Scientist: Which surface does this nanobody cover on its target, a CsbD-like domain-containing protein from Actinomycetes?

The target sequence is MSTGDKIEHKAEEAEGRIKKNLGDAGDDPEMEAEGRREILAAEAKQAGDKVKDVAEDVKDKGEDMVDKMRDRNR

The starting binder is EVQLVESGGGLVQPGGSLRLSCAASGFTSDDYINAWFRQAPGKEREGVSGIYSSIDVTYYADSVKGRFTISSDNAKNTVYLQMNSLRPEDTAVYYCARTEYDDDGYSWLEEFKYWGKGTLVTVSS

Computed backbone of the complex, before any changes:
Amino acid sequence: MSTGDKIEHKAEEAEGRIKKNLGDAGDDPEMEAEGRREILAAEAKQAGDKVKDVAEDVKDKGEDMVDKMRDRNR
Amino acid sequence: EVQLVESGGGLVQPGGSLRLSCAASGFTSDDYINAWFRQAPGKEREGVSGIYSSIDVTYYADSVKGRFTISSDNAKNTVYLQMNSLRPEDTAVYYCARTEYDDDGYSWLEEFKYWGKGTLVTVSS
Repeated sequence: MSTGDKIEHKAEEAEGRIKKNLGDAGDDPEMEAEGRREILAAEAKQAGDKVKDVAEDVKDKGEDMVDKMRDRNR
Repeated sequence: EVQLVESGGGLVQPGGSLRLSCAASGFTSDDYINAWFRQAPGKEREGVSGIYSSIDVTYYADSVKGRFTISSDNAKNTVYLQMNSLRPEDTAVYYCARTEYDDDGYSWLEEFKYWGKGTLVTVSS
């Protein structure tokens, strides 16, 4: 994937991240949900280019997140 | 060691303008969201505007769109909020906040981790 493609995908994801985080910290669950949907849509576009690699990355990140949550909850 | 310091608040008449600054220190990442929140007495904190500093993407709450402008000066490690056409309902303590995000990390774990002490803006005739 070219550098230009990575920048474009990151830009498409950025608005979603801002919305999600503003909604979360600003007690606006609808804005947070919209932001999360935009993030997933942007990641899906990246997955369309590298389905195999993205699926493995999501799986690995999910497992790491669960491990981190277990450590914090103990 | 990690600090966000807001400045520029004060008393202004309706229709006036103020420029808030948020100076950051102690940060090593350049892939983050900076944002402004505000909280009026007796109300919940609400998001005002945010900027994704590495690619200069911005977002504004509907209540301030067209009146407020967020910007950043990465060389000075400072984020600004230009507030124009101020109204009495804009009266609040304004907080600067910043996330952390690692490109190889977990985007769903991103959160506003760092907060300033706030700067008071009063819009009154």

Colleague: It covers a mostly helical stretch of the target, from K10 to M31, numbering each chain sequentially. Nonpolar A14, I18, L22 and A25 lie there among charged residues such as E15, R17 and K20. All the structures and binding effects we discuss are computed, not measured.

Scientist: What happens with V to A at position 57, Y to S at position 106 and W to F at position 108 of the binder?

Colleague: V57 in CDR2 rests against target A14 and E15. In CDR3, Y106 has no stable partner and W108 grazes target K20 and R36. Predicted binding is reduced, and no reliable complex emerges. Smaller side chains may cover less surface, but their effects cannot be separated.

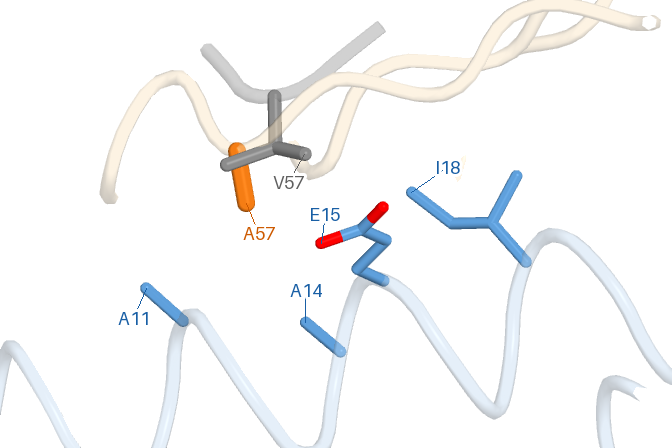
V to A at position 57, with the old side chain gray, the new one orange, and target A11, A14, E15 and I18 blue. Only one of the repeated predictions is pictured each time, with dashes for its possible hydrogen bonds; the discussion ignores those that don't recur across predictions.

Scientist: And Y to D at position 52, Y to E at position 106 and E to D at position 110?

Colleague: Y52 in CDR2 touches target A14, Y106 lacks a partner, and E110 in CDR3 makes a backbone hydrogen bond with target K20. Predicted binding is essentially unchanged, so the starting design remains our baseline. D52 still meets target A14, E106 stays unengaged, and D110 only brushes target K20 and N21. Gains and losses could be cancelling.

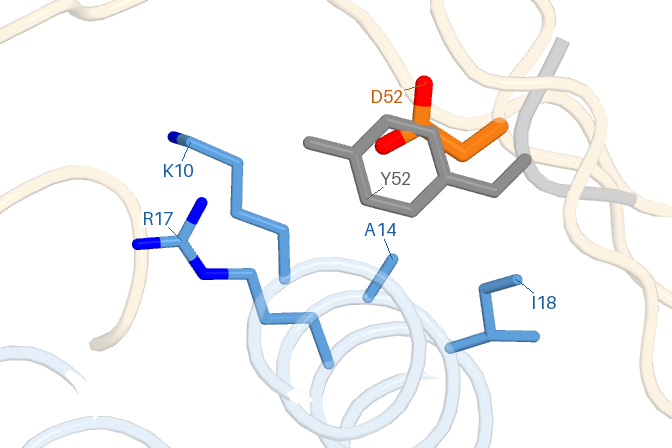
Y to D at position 52, beside target A14, R17 and I18.

Scientist: What about V to W at position 57, Y to Q at position 59 and Y to R at position 106?

Colleague: V57 meets target A14 and E15, its CDR2 neighbor Y59 spans target I18, K19, L22 and M31, and Y106 is free. Predicted affinity is much lower, with no dependable placement. Tryptophan may crowd the helix, while glutamine probably covers the nonpolar patch poorly.

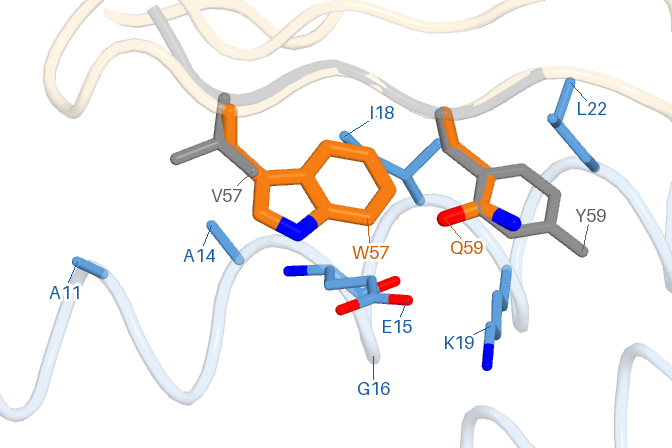
Y to Q at position 59 and V to W at position 57, overlaid on the baseline pose near target A14, E15, I18 and L22.

Scientist: Suppose we take I to L at position 55, S to Y at position 107 and E to R at position 111?

Colleague: I55 in CDR2 contacts target K10, A11 and A14. In CDR3, S107 skims target E13, R17 and K20, and E111 skims target N21. Predicted binding is improved, and this mutant becomes the baseline. L55 touches target K10, Y107 has no lasting contact, and R111 still grazes target N21. These contacts do not explain the gain.

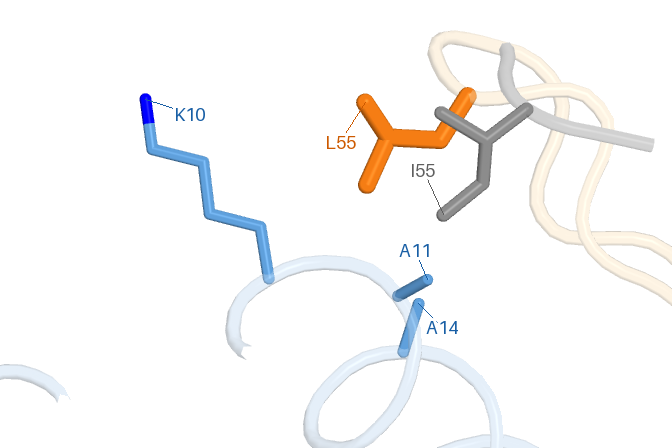
I to L at position 55, with target K10, A11 and A14.

Scientist: How do I to F at position 33 and Y to W at position 52 fare?

Colleague: I33 in CDR1 lies against target R17 and I18, and Y52 now touches both, along with target A14. The pair is computed to be strongly unfavorable. The binder's position becomes uncertain, perhaps because two enlarged side chains compete for the same space.

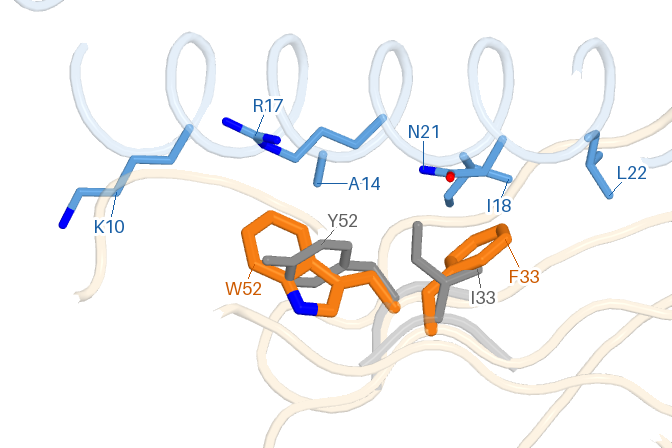
I to F at position 33 and Y to W at position 52, superimposed on the baseline pose by target A14, R17 and I18.

Scientist: What does Y to E at position 59 do alone?

Colleague: Y59 covers target I18, K19 and L22 in this baseline. The change is expected to hurt badly and yields no trustworthy complex. Although glutamate could pair with the lysine, that largely nonpolar patch seems to need the ring's broad face.

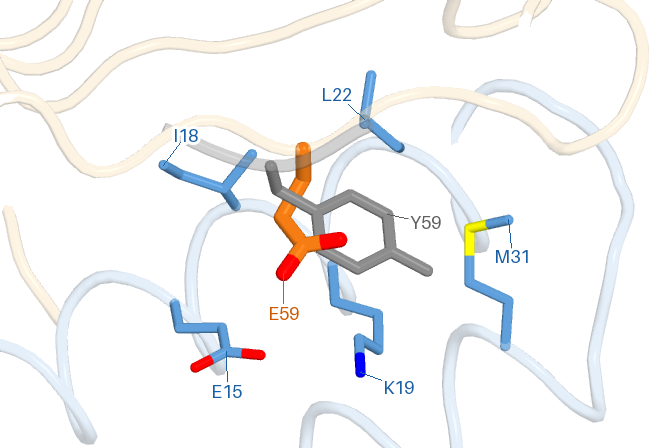
Y to E at position 59, facing target I18, K19 and L22.

Scientist: And R to N at position 111?

Colleague: R111 makes only glancing contact with target N21. Predicted affinity is lower, and the bound arrangement is unresolved. So faint a contact offers no clear explanation.

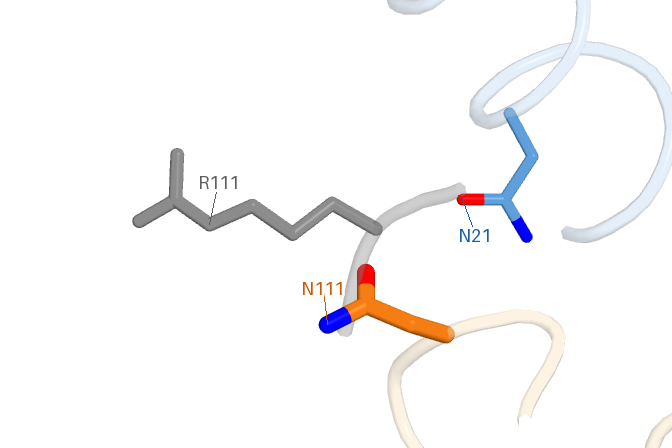
R to N at position 111, near target N21.

Scientist: What of I to L at position 33, E to K at position 110 and F to Q at position 112?

Colleague: I33 meets target R17 and I18. E110 now forms a salt bridge with target R17, and touches and hydrogen-bonds to target N21. F112 in CDR3 covers target N21, L22 and A25. Predicted binding is greatly reduced, with no convincing placement. Lysine may repel the arginine, and glutamine may sacrifice nonpolar packing.

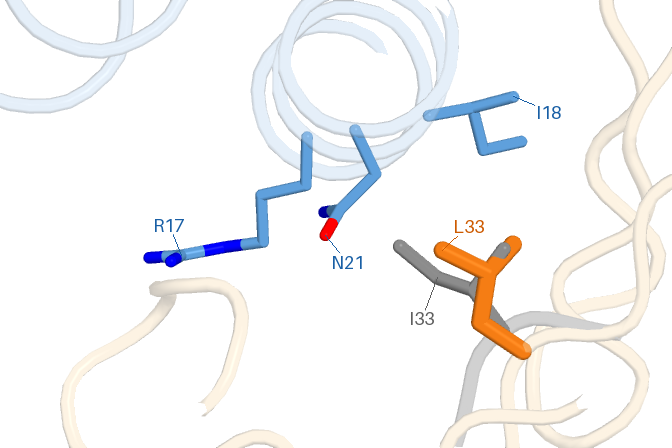
I to L at position 33, alongside target R17, I18 and N21.

Scientist: How about A to P at position 35 with L to A at position 55?

Colleague: A35 in CDR1 brushes target L22, and L55 leans on target K10. This mutant is computed to be highly unfavorable and has no well-defined binding mode. Proline could disturb the binder's strand by removing a backbone hydrogen-bond donor, while alanine has less reach than leucine.

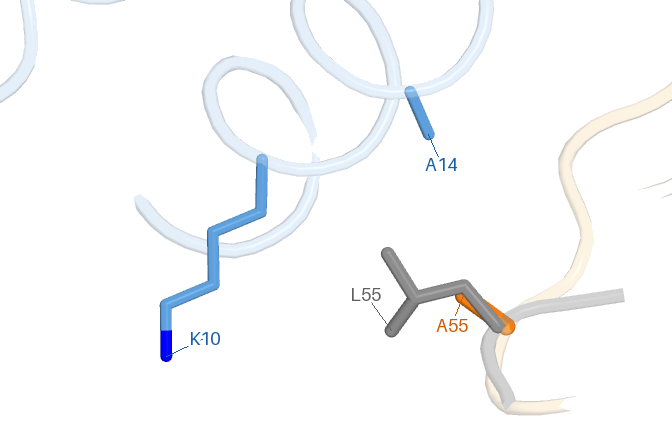
L to A at position 55, placed on the baseline pose with target K10 and A14.

Scientist: What follows from I to R at position 33 and I to L at position 51?

Colleague: I33 sits against target R17 and I18, while I51 in CDR2 just reaches target I18. Predicted affinity is far lower, and no credible complex forms. A positive charge beside target R17 is a plausible cause, though it is not tested alone.

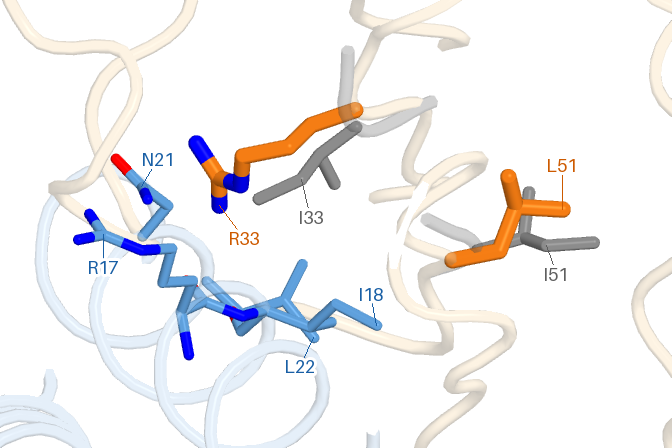
I to R at position 33 and I to L at position 51, overlaid on the baseline pose near target R17 and I18.

Scientist: And G to P at position 105 with E to D at position 110?

Colleague: G105 in CDR3 has no regular partner, whereas E110 engages target R17 and N21. Predicted binding is about the same, so the baseline stays. P105 remains free, and D110 loses the salt bridge, merely grazing target K20 and N21. Binder F112 leaves target L22, but Y101 gains target A14 and D102 makes a backbone hydrogen bond with target R17, which may compensate.

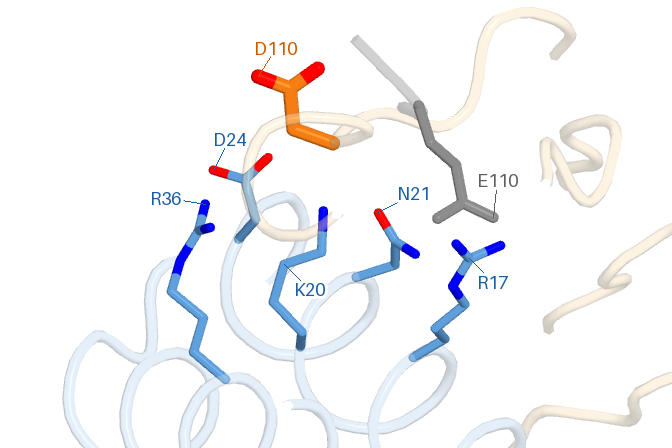
E to D at position 110, among target R17, K20 and N21.

Scientist: What about S to T at position 54 and D to R at position 102?

Colleague: Neither S54 in CDR2 nor D102 in CDR3 consistently touches the target. The changes are expected to help, and both enter the baseline. The new residues also lack steady contacts, so the cause is unclear, possibly an effect on loop shape or overall charge.

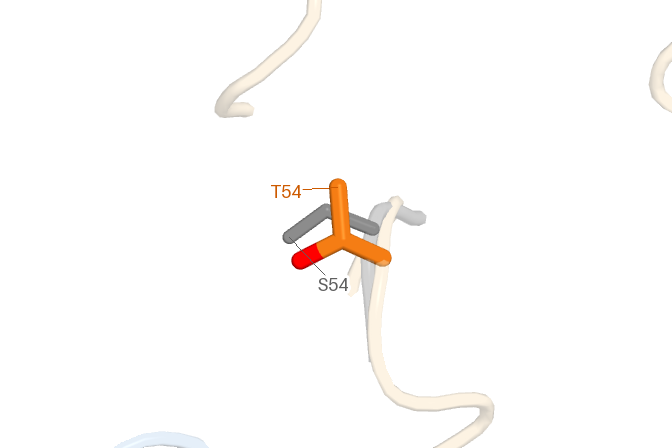
S to T at position 54, with no target residue close enough to draw.

Scientist: Suppose we combine D to Q at position 31, G to V at position 50 and E to Q at position 110?

Colleague: D31 in CDR1 and E110 both form salt bridges with target R17, and E110 also hydrogen-bonds to target K20 and N21. G50 in CDR2 lightly touches target I18 and L22. Predicted binding is sharply reduced, leaving the complex ill-defined. Neutral amides cannot make those salt bridges, and valine may add crowding.

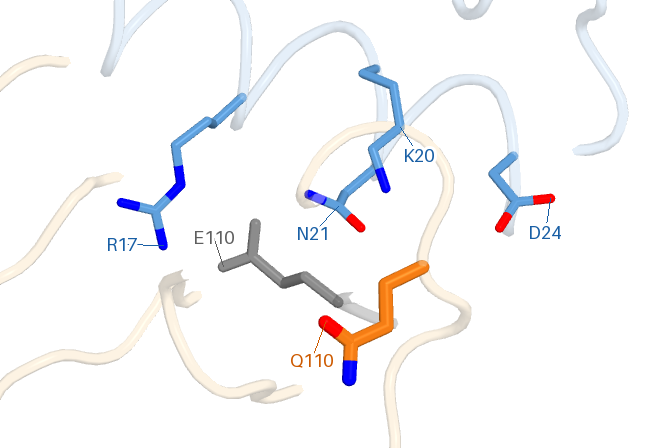
E to Q at position 110, set on the baseline pose beside target R17, K20 and N21.

Scientist: How does L to I at position 55 fare with E to D at position 110?

Colleague: L55 contacts target K10, and E110 holds target R17, K20 and N21. The combination is computed to be unfavorable. I55 shifts to target A14, and D110 keeps target K20 and N21. Binder W108 now meets target R17, but that arginine loses its salt bridges to binder positions 31 and 110. Aspartate may be too short, although earlier mutants tolerate it in other company.

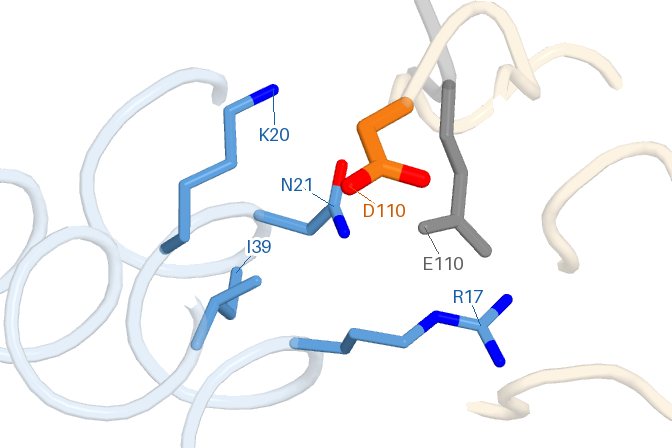
E to D at position 110, with target R17, K20, N21 and I39.

Scientist: And I to F at position 51 by itself?

Colleague: I51 hardly touches target I18. Predicted affinity is lower. F51 is equally marginal, while binder D31 and Y52 both lose their hold on target R17. The larger ring may displace the neighboring loops.

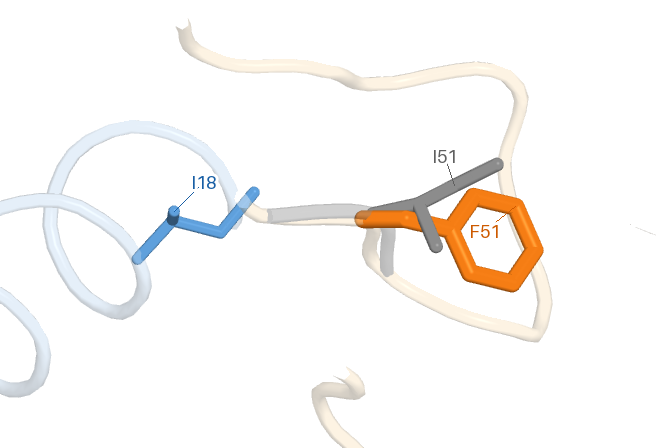
I to F at position 51 near target I18, with the baseline binder laid onto the mutant's pose.

Scientist: What happens with I to L at position 33, Y to F at position 52 and Y to L at position 59?

Colleague: I33 meets target R17 and I18, Y52 touches target A14 and hydrogen-bonds to target R17, and Y59 spans target I18, K19, L22 and M31. Together the changes are expected to hurt severely, and the binder cannot be placed reliably. Nonpolar character alone seems insufficient; shape or the lost hydroxyls may matter.

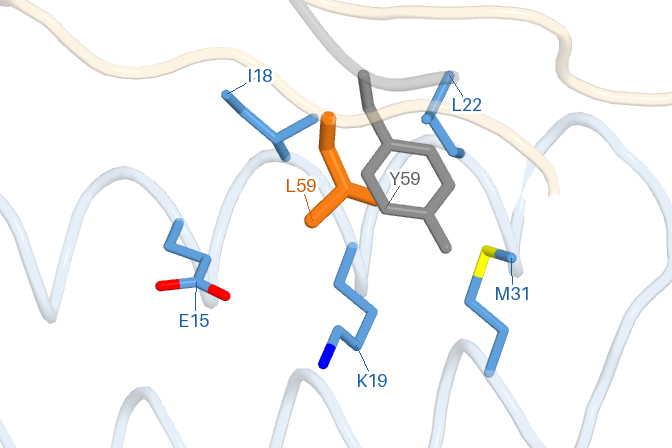
Y to L at position 59, opposite target I18, K19, L22 and M31.

Scientist: What about Y to E at position 52?

Colleague: Y52 lies against target A14 and R17, hydrogen-bonding to the latter. Predicted binding is greatly improved, making this mutant the baseline. E52 keeps target A14 and forms a salt bridge with target R17, so charge pairing probably suits this spot better than a ring. Binder Y59, Y107 and W108 gain contacts with target E13, E15 and R36, the first tyrosine meeting E15 and the second E13, while binder E110 releases target N21.

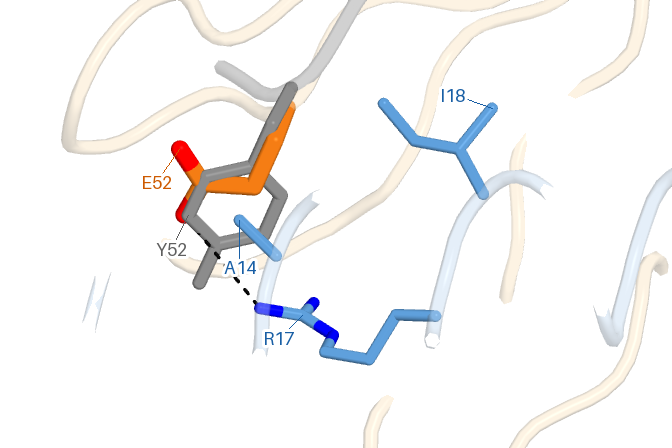
Y to E at position 52, next to target A14, R17 and I18.

Scientist: And G to T at position 50 with T to V at position 58?

Colleague: G50 skims target I18 and L22, and T58, also in CDR2, skims target I18. Predicted affinity is much lower, with no settled complex. Threonine may not fit where glycine leaves room, though the other change could contribute.

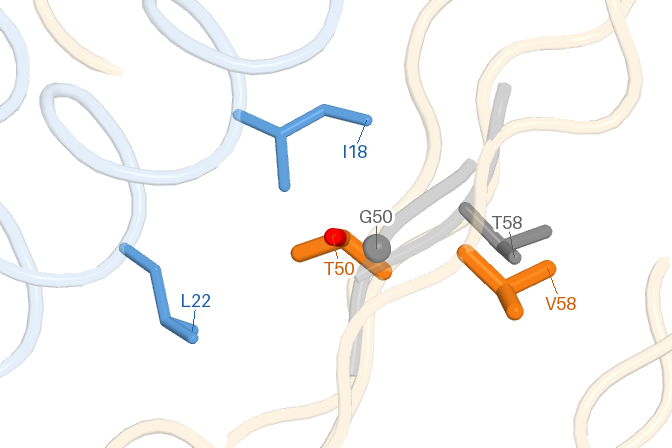
G to T at position 50 and T to V at position 58, by target I18 and L22.

Scientist: What does G to H at position 50 do?

Colleague: G50 has the same light contact with target I18 and L22. This single change is computed to be very unfavorable, and the placement is again uncertain. Together with the valine and threonine mutants, it suggests there is little room for a side chain here.

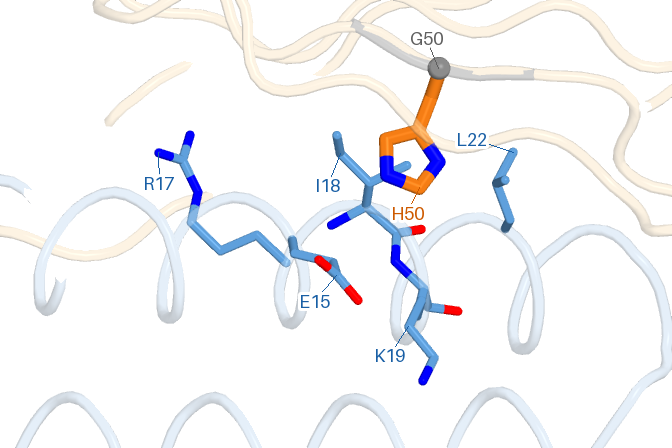
G to H at position 50, superimposed on the baseline pose near target I18 and L22.

Scientist: Which design comes out best overall?

Colleague: It is the mutant carrying E52, T54, L55, R102, Y107 and R111, with much higher predicted affinity than the start and a confidently modelled interface.

Its sequence is EVQLVESGGGLVQPGGSLRLSCAASGFTSDDYINAWFRQAPGKEREGVSGIESTLDVTYYADSVKGRFTISSDNAKNTVYLQMNSLRPEDTAVYYCARTEYRDDGYYWLERFKYWGKGTLVTVSS

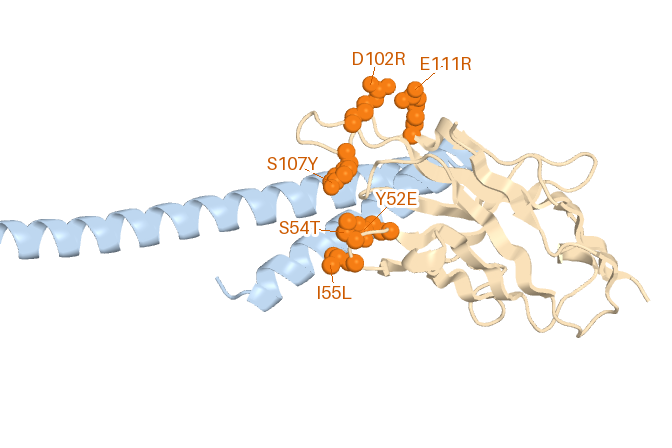
The whole final complex, with the target pale blue, the binder pale orange and side chains that differ from the start as orange spheres.

Scientist: So what does this target want from a binder?

Colleague: The predictions favor acidic side chains around target R17, supplied by binder D31, E52 and E110, with the clearest evidence for glutamate at 52. They also favor a fitted nonpolar cover over target I18 and L22: tyrosine at binder position 59, glycine leaving room at 50, and probably I33 and F112, which change only in combinations. Binder L55 and V57 cover target K10 to E15, while framework F37 and W115, never varied, meet target A25. T54, L55, R102, Y107 and R111 arrive in groups, and only R111 has support from a single change.

The predictions argue against bulk at binder positions 50 and 51, losing the ring at 59 and, less certainly, proline at 35 or positive charge facing target R17.